A binder that meets the side of a helix faces a mixed chemical surface, where nonpolar groups that favor burial lie beside charges that need water or a polar partner. The site considered here, on a DUF1330 domain-containing protein from Pseudomonadota, posed this problem: it was mostly helical, with leucines and alanines set among lysines, arginines and glutamates. The binder was a nanobody. All structures and binding effects described here were computed, and none was measured.

Target sequence: MPRGYVIATIQITDASRYDKYRALASEAIAAHRGRVLVRGGHNEVMEGSAPGRTVVIEFDSLEQARRFYSSLEYTKARAAREGAADLNWFVVQGIDD

Starting nanobody: QVQLVESGGGLVQAGGSLRLSCAASGFTIDSSFVAWYRQAPGKQRELVAAIDEPSTTHYADFVKGRFTISRGNAKNTVYLQMNSLSVEDTAVYYCATDRKTPSGRLENYWGQGTQVTVSS

Backbone model:
Amino acid sequence: MPRGYVIATIQITDASRYDKYRALASEAIAAHRGRVLVRGGHNEVMEGSAPGRTVVIEFDSLEQARRFYSSLEYTKARAAREGAADLNWFVVQGIDD
Amino acid sequence: QVQLVESGGGLVQAGGSLRLSCAASGFTIDSSFVAWYRQAPGKQRELVAAIDEPSTTHYADFVKGRFTISRGNAKNTVYLQMNSLSVEDTAVYYCATDRKTPSGRLENYWGQGTQVTVSS
């Protein structure tokens, strides 16, 4: 069954409020059985541009990744980060393997 | 026992207003995270607005300033004031909260929903 992925690129604009978000996001990820593959690791631009931090989270399916975003737990985290970061946040289906 | 009960829904003409209430029992809502969601027939449940301690608010982009979430702490209630309603706002509206159990696990509580119908 194809996995589902959350992919985000994040430019932090308020570090202390972002830290509150990060803690709430960690609780939400755990509650929804997300597996963090990348969370702000060192990146190197090979072509183009790479904004701020990169986050990659794996879920058992695309539907579970969508449910995570809409969940009460992640909504609480999203409220905490309002105005504290500029970001792209999307879900994508992985390959069959 | 933690319980949430929504009220204030009904039929309203486009351009009109409604105020939804989310009454809490079994806990004090004044410092709790509370969110309003809605679900139209055939659509996914979507966030409308949220409030956290003490009065930090968040709104979905489609709200565009038309709705206001607030606390009525003297009545253990959270409100959603909805103005400038349109047909696209027709949905069942739910309030929800989370709470940590003594073991630290998050549990979600949802009301039964209140119907909002906007006629043109």

Residues are numbered sequentially along each chain, without an antibody numbering scheme. Each step tested a substitution against the reference, the best design up to that point.

The first step, Ala96Leu in CDR3, made predicted binding far weaker. Alanine had rested against target Leu72, whereas the variant could not be placed reliably on the target. The space probably had room for a methyl group but not for a branched side chain.

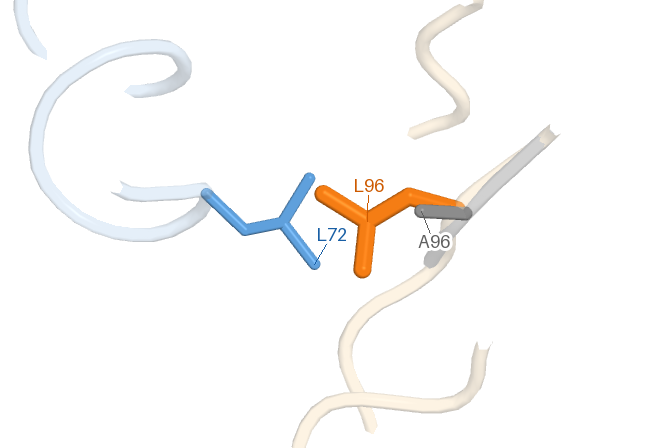
Ala96Leu laid onto the earlier pose near target Leu72, with the old side chain gray, the new one orange and target residues blue. Here and below, any dashes link polar atoms that lie close in one sampled model; only those that persist from model to model count as bonds in the text.

Leu106Ser, also in CDR3, was predicted to be tolerated, leaving the reference unchanged. Leucine had only grazed target Glu27 and Glu73, and serine still brushed Glu73, so there was apparently little to lose.

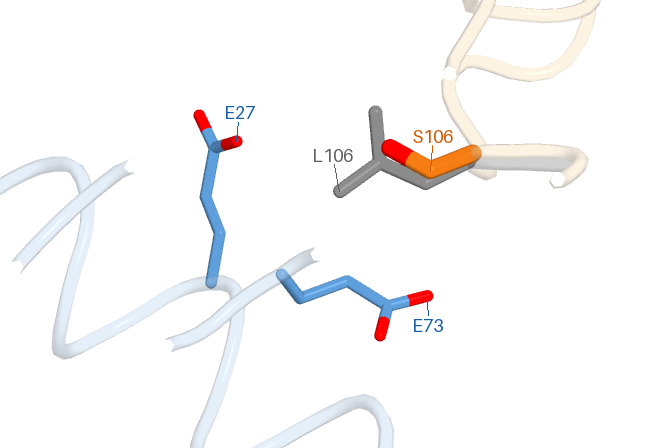
Leu106Ser with target Glu27 and Glu73.

In CDR2, His58Gln scored about level with the reference and was not kept. Histidine had packed against target Ala79 and Glu82 and hydrogen-bonded to the latter. Glutamine retained the Ala79 contact and bonded instead to target Arg78 and the backbone of Thr75, seemingly an even exchange of polar partners.

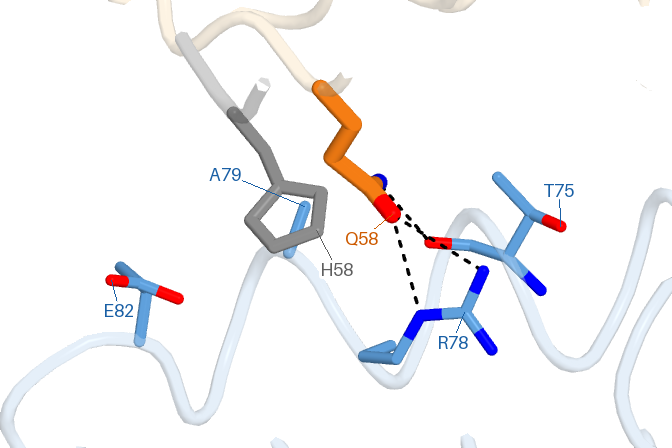
His58Gln with target Thr75, Arg78, Ala79 and Glu82.

Ala35Glu in CDR1 came out far behind in the prediction. Alanine had made only light contact with target Leu72, and with glutamate no dependable binding mode emerged. A longer, charged side chain beside that leucine would plausibly bring both crowding and the cost of shedding water.

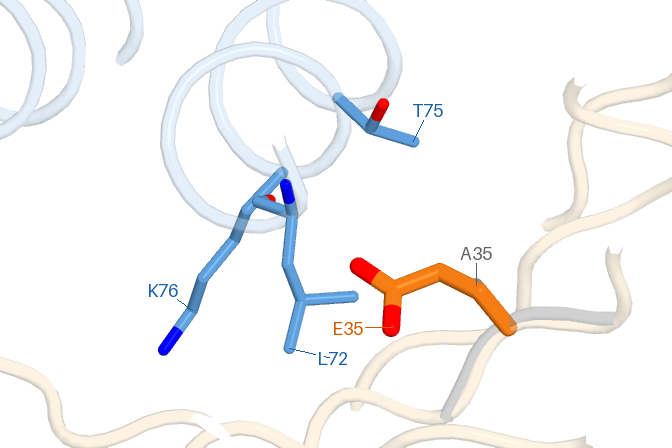
Ala35Glu laid onto the earlier pose, with target Leu72, Thr75 and Lys76.

Nearby in CDR1, Phe33Asn was predicted to be severely damaging. The ring had lain across target Leu72, Thr75 and Lys76, but the variant's position on the target was uncertain. A small amide presumably could not replace that broad nonpolar face.

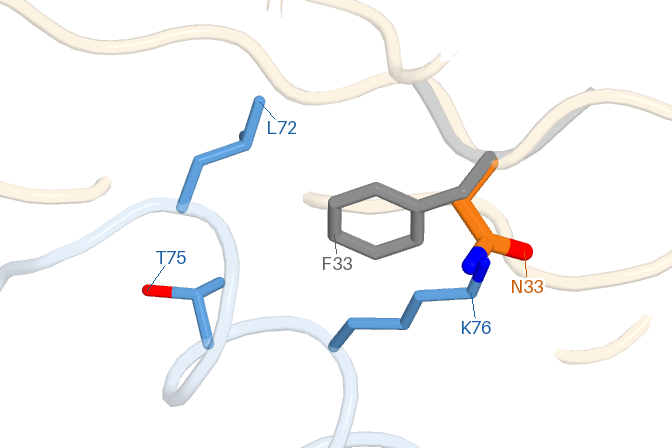
Phe33Asn laid onto the earlier pose, with target Leu72, Thr75 and Lys76.

With Asp52Leu in CDR2, predicted binding was stronger, and the variant became the reference. Aspartate had scarcely reached target Lys76, despite their opposite charges. Leucine packed against that lysine and against target Ala79 and Ala80. Helical alanines expose methyl groups, and covering them was probably worth more than a loosely placed charge.

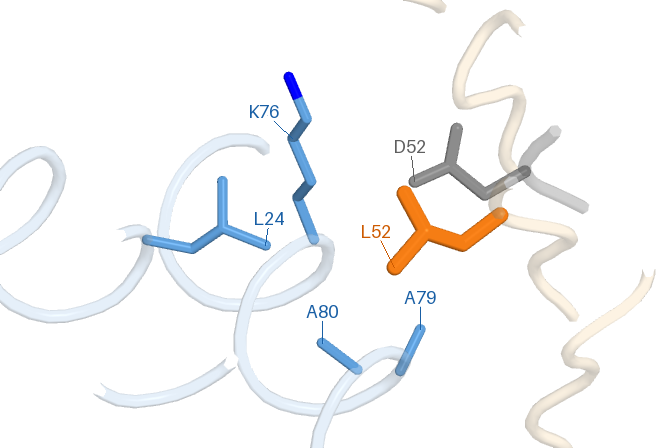
Asp52Leu with target Leu24, Lys76, Ala79 and Ala80.

Thr56Trp, in the same loop, scored below this reference. Threonine had skimmed target Ala79 and Glu82, while tryptophan packed against both and hydrogen-bonded to Glu82. However, binder Leu52 lost its packing with target Lys76 and Ala80, suggesting that the bulky ring made its contacts at a neighbor's expense.

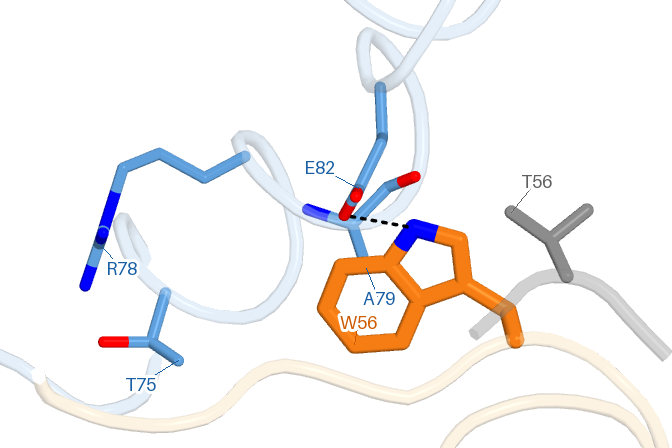
Thr56Trp with target Thr75, Arg78, Ala79 and Glu82.

The next step, Phe33Gly, left predicted binding much weaker. Glycine offered no side chain to cover target Leu72, Thr75 and Lys76, and the complex could not be modelled with confidence. The result again pointed to a need for the ring's packing.

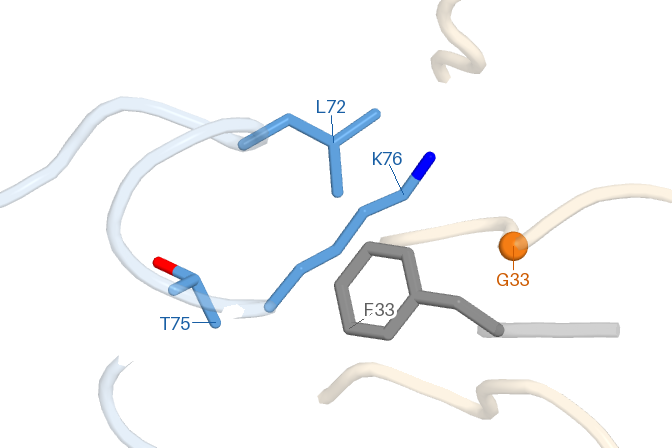
Phe33Gly with target Leu72, Thr75 and Lys76.

His58Arg was predicted to be damaging. In the current reference, histidine hydrogen-bonded to target Arg78 and Glu82 and lay against Ala79. Arginine formed a salt bridge with Glu82, but it also pressed its positive charge close to Arg78 and gave up the Ala79 contact. These costs likely outweighed the new ion pair.

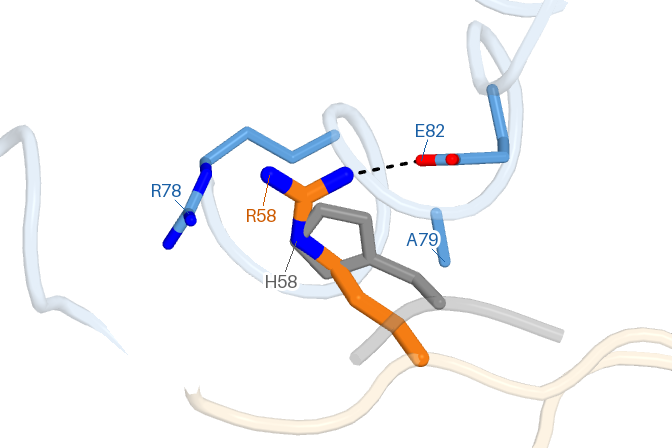
His58Arg with target Arg78, Ala79 and Glu82.

Phe33Asn, now tested with binder Leu52 present, came out behind in the prediction. This time a complex could be modelled, in which asparagine kept the ring's contacts with target Leu72 and Lys76 but not Thr75. Binder Tyr37 traded its Leu72 packing and its hydrogen bond to Thr75 for a bond to the Leu72 backbone, and binder Leu52 left target Ala80. New packing by binder His58 and Asp98 apparently did not compensate.

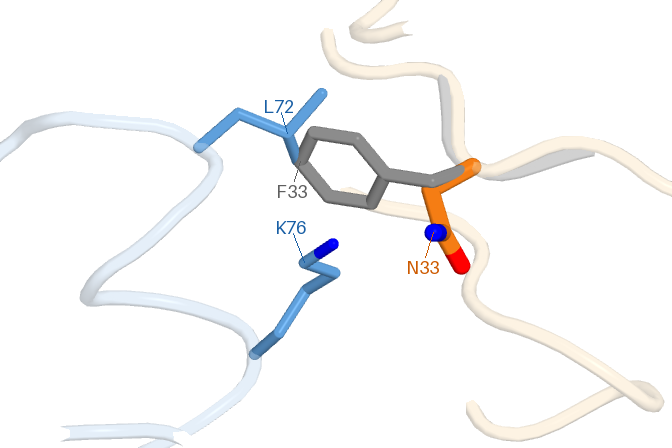
Phe33Asn with target Leu72 and Lys76, the old binder laid onto the new pose.

His58Leu scored above the reference and was carried forward alongside Leu52. Leucine surrendered histidine's hydrogen bonds to target Arg78 and Glu82 and packed against Arg78 and Ala79. Arginine has a nonpolar stem, and covering it together with the alanine may have been more useful than hydrogen bonds that water could also supply.

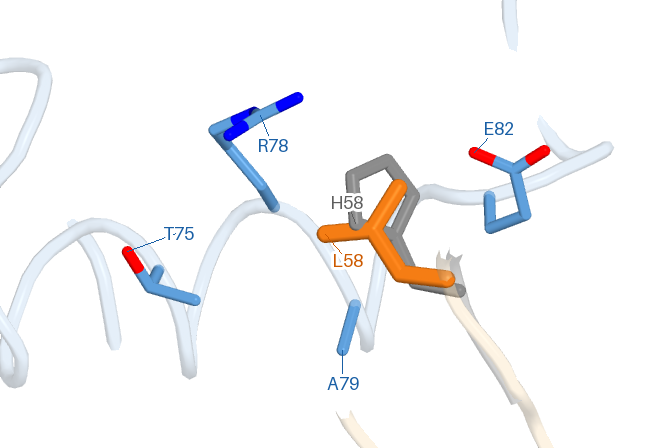
His58Leu with target Thr75, Arg78, Ala79 and Glu82.

Predicted binding was far weaker after Leu58Asp. Aspartate kept contact with target Ala79 and replaced the packing against Arg78 with a salt bridge, while binder Tyr37 gained a bond to the backbone of target Ser70. Yet the carboxylate also sat near target Glu82. This mirrored the arginine variant: between opposite charges, either sign found a partner and probably met repulsion as well.

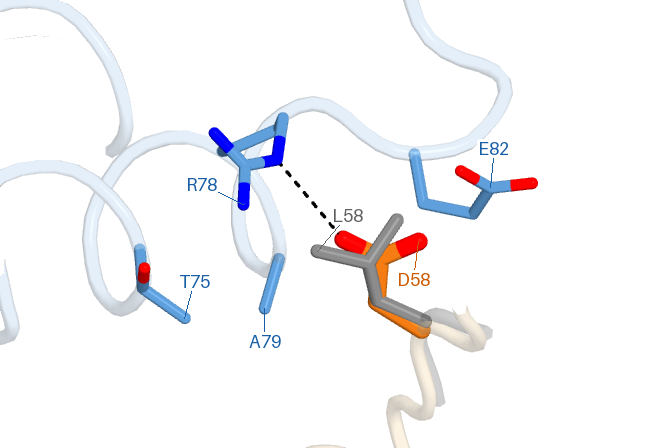
Leu58Asp with target Thr75, Arg78, Ala79 and Glu82.

Thr57Asn in CDR2 was predicted to be neutral and was not retained. Both residues merely brushed target Glu82. Binder Ser55 gained a hydrogen bond to the backbone of target Ala79, and binder Thr56 settled against Glu82, without any evident net benefit.

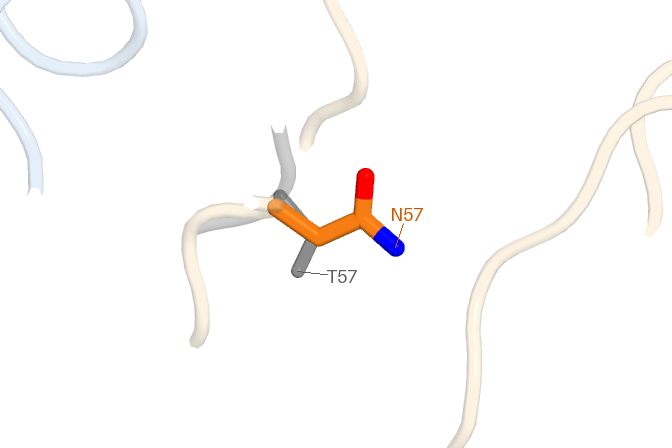
Thr57Asn, with no target residue near enough to be drawn.

Phe33Tyr came out about even in the prediction, so phenylalanine stayed. Tyrosine preserved the packing against target Leu72, Thr75 and Lys76 and added hydrogen bonds to the backbones of Leu72 and Lys76. Binder Tyr37 also gained bonds to the target backbone at Ser70 and Ser71. Taken with the asparagine and glycine variants, this suggested that the aromatic ring mattered and the extra bonds added little.

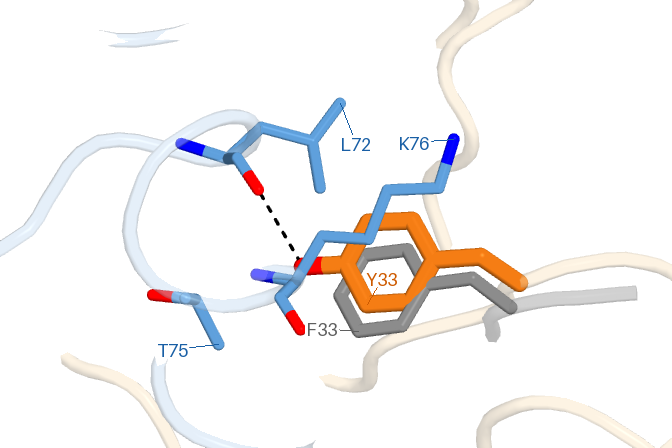
Phe33Tyr with target Leu72, Thr75 and Lys76.

Thr57Pro was predicted to be advantageous and entered the reference. Proline, like threonine, hardly met target Glu82, and the changes lay elsewhere. Binder Phe33 reached target Ala79, the backbone of binder Glu53 hydrogen-bonded to target Lys20, and binder Ser55 bonded to the backbone of target Ala80, although binder Leu52 lost its packing with target Lys76. Because proline restricts the backbone, it may have favored a better-fitting shape of CDR2.

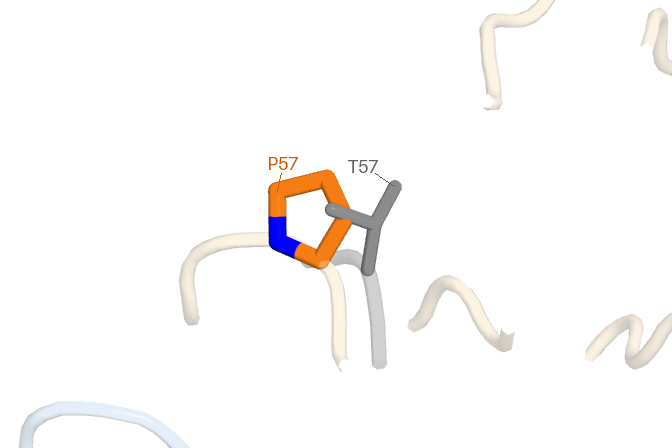
Thr57Pro, with no target residue near enough to be drawn.

Pro54Asp, also in CDR2, scored far below the reference. Proline had leaned on target Arg17, but aspartate made no lasting target contact despite its complementary charge. Binder Phe33 lost target Ala79, binder Leu52 lost target Ala80, and binder Glu53 exchanged its backbone bond to target Lys20 for a salt bridge with Lys76. Such scattered changes suggested that this proline also supported the loop's shape.

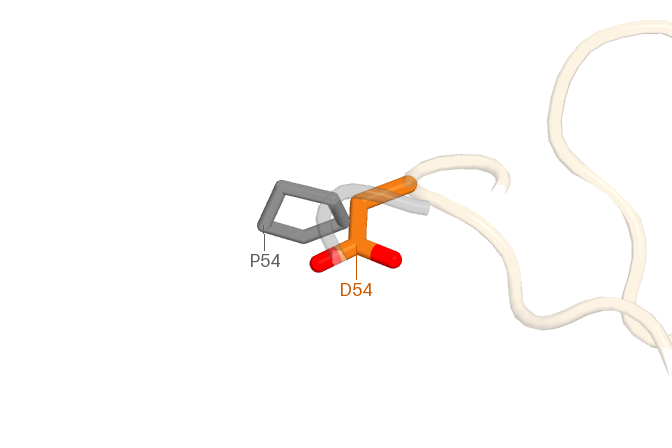
Pro54Asp, the old binder laid onto the new pose, with no target residue near enough to be drawn.

The best design of the series therefore carried Asp52Leu, Thr57Pro and His58Leu. Its predicted binding was far stronger than that of the starting nanobody, and its interface was modelled with confidence.

Final nanobody: QVQLVESGGGLVQAGGSLRLSCAASGFTIDSSFVAWYRQAPGKQRELVAAILEPSTPLYADFVKGRFTISRGNAKNTVYLQMNSLSVEDTAVYYCATDRKTPSGRLENYWGQGTQVTVSS

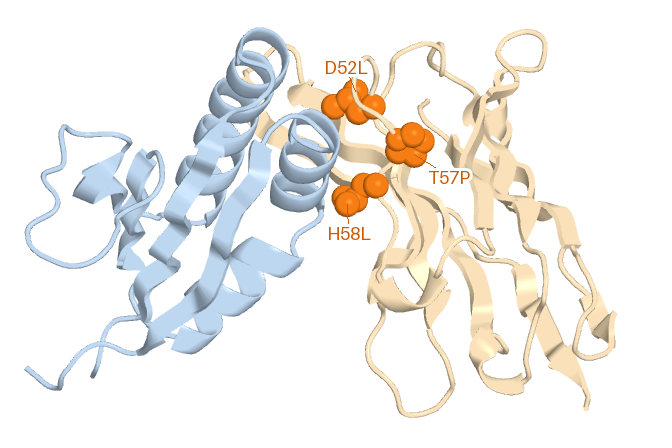
The whole final complex, with the target pale blue, the binder pale orange and the side chains that differ from the start as orange spheres.

For this target, the predictions favored close nonpolar packing around Leu72, Thr75 and Lys76, with an aromatic ring at binder position 33 and small residues at 35 and 96. Binder Tyr37, Leu47, Asn108 and Trp110 added to this patch, while binder Asp98 and Lys100 formed salt bridges with target Lys76 and Glu27, respectively, though none of these was varied. In CDR2, the predictions favored leucines at 52 and 58 to cover the target from Arg78 to Ala80, and prolines at 54 and 57, probably to shape the loop. They disfavored losing the ring at 33, added bulk at 56 or 96, an acidic residue at 35 or 54, and a charge of either sign at 58, between target Arg78 and Glu82.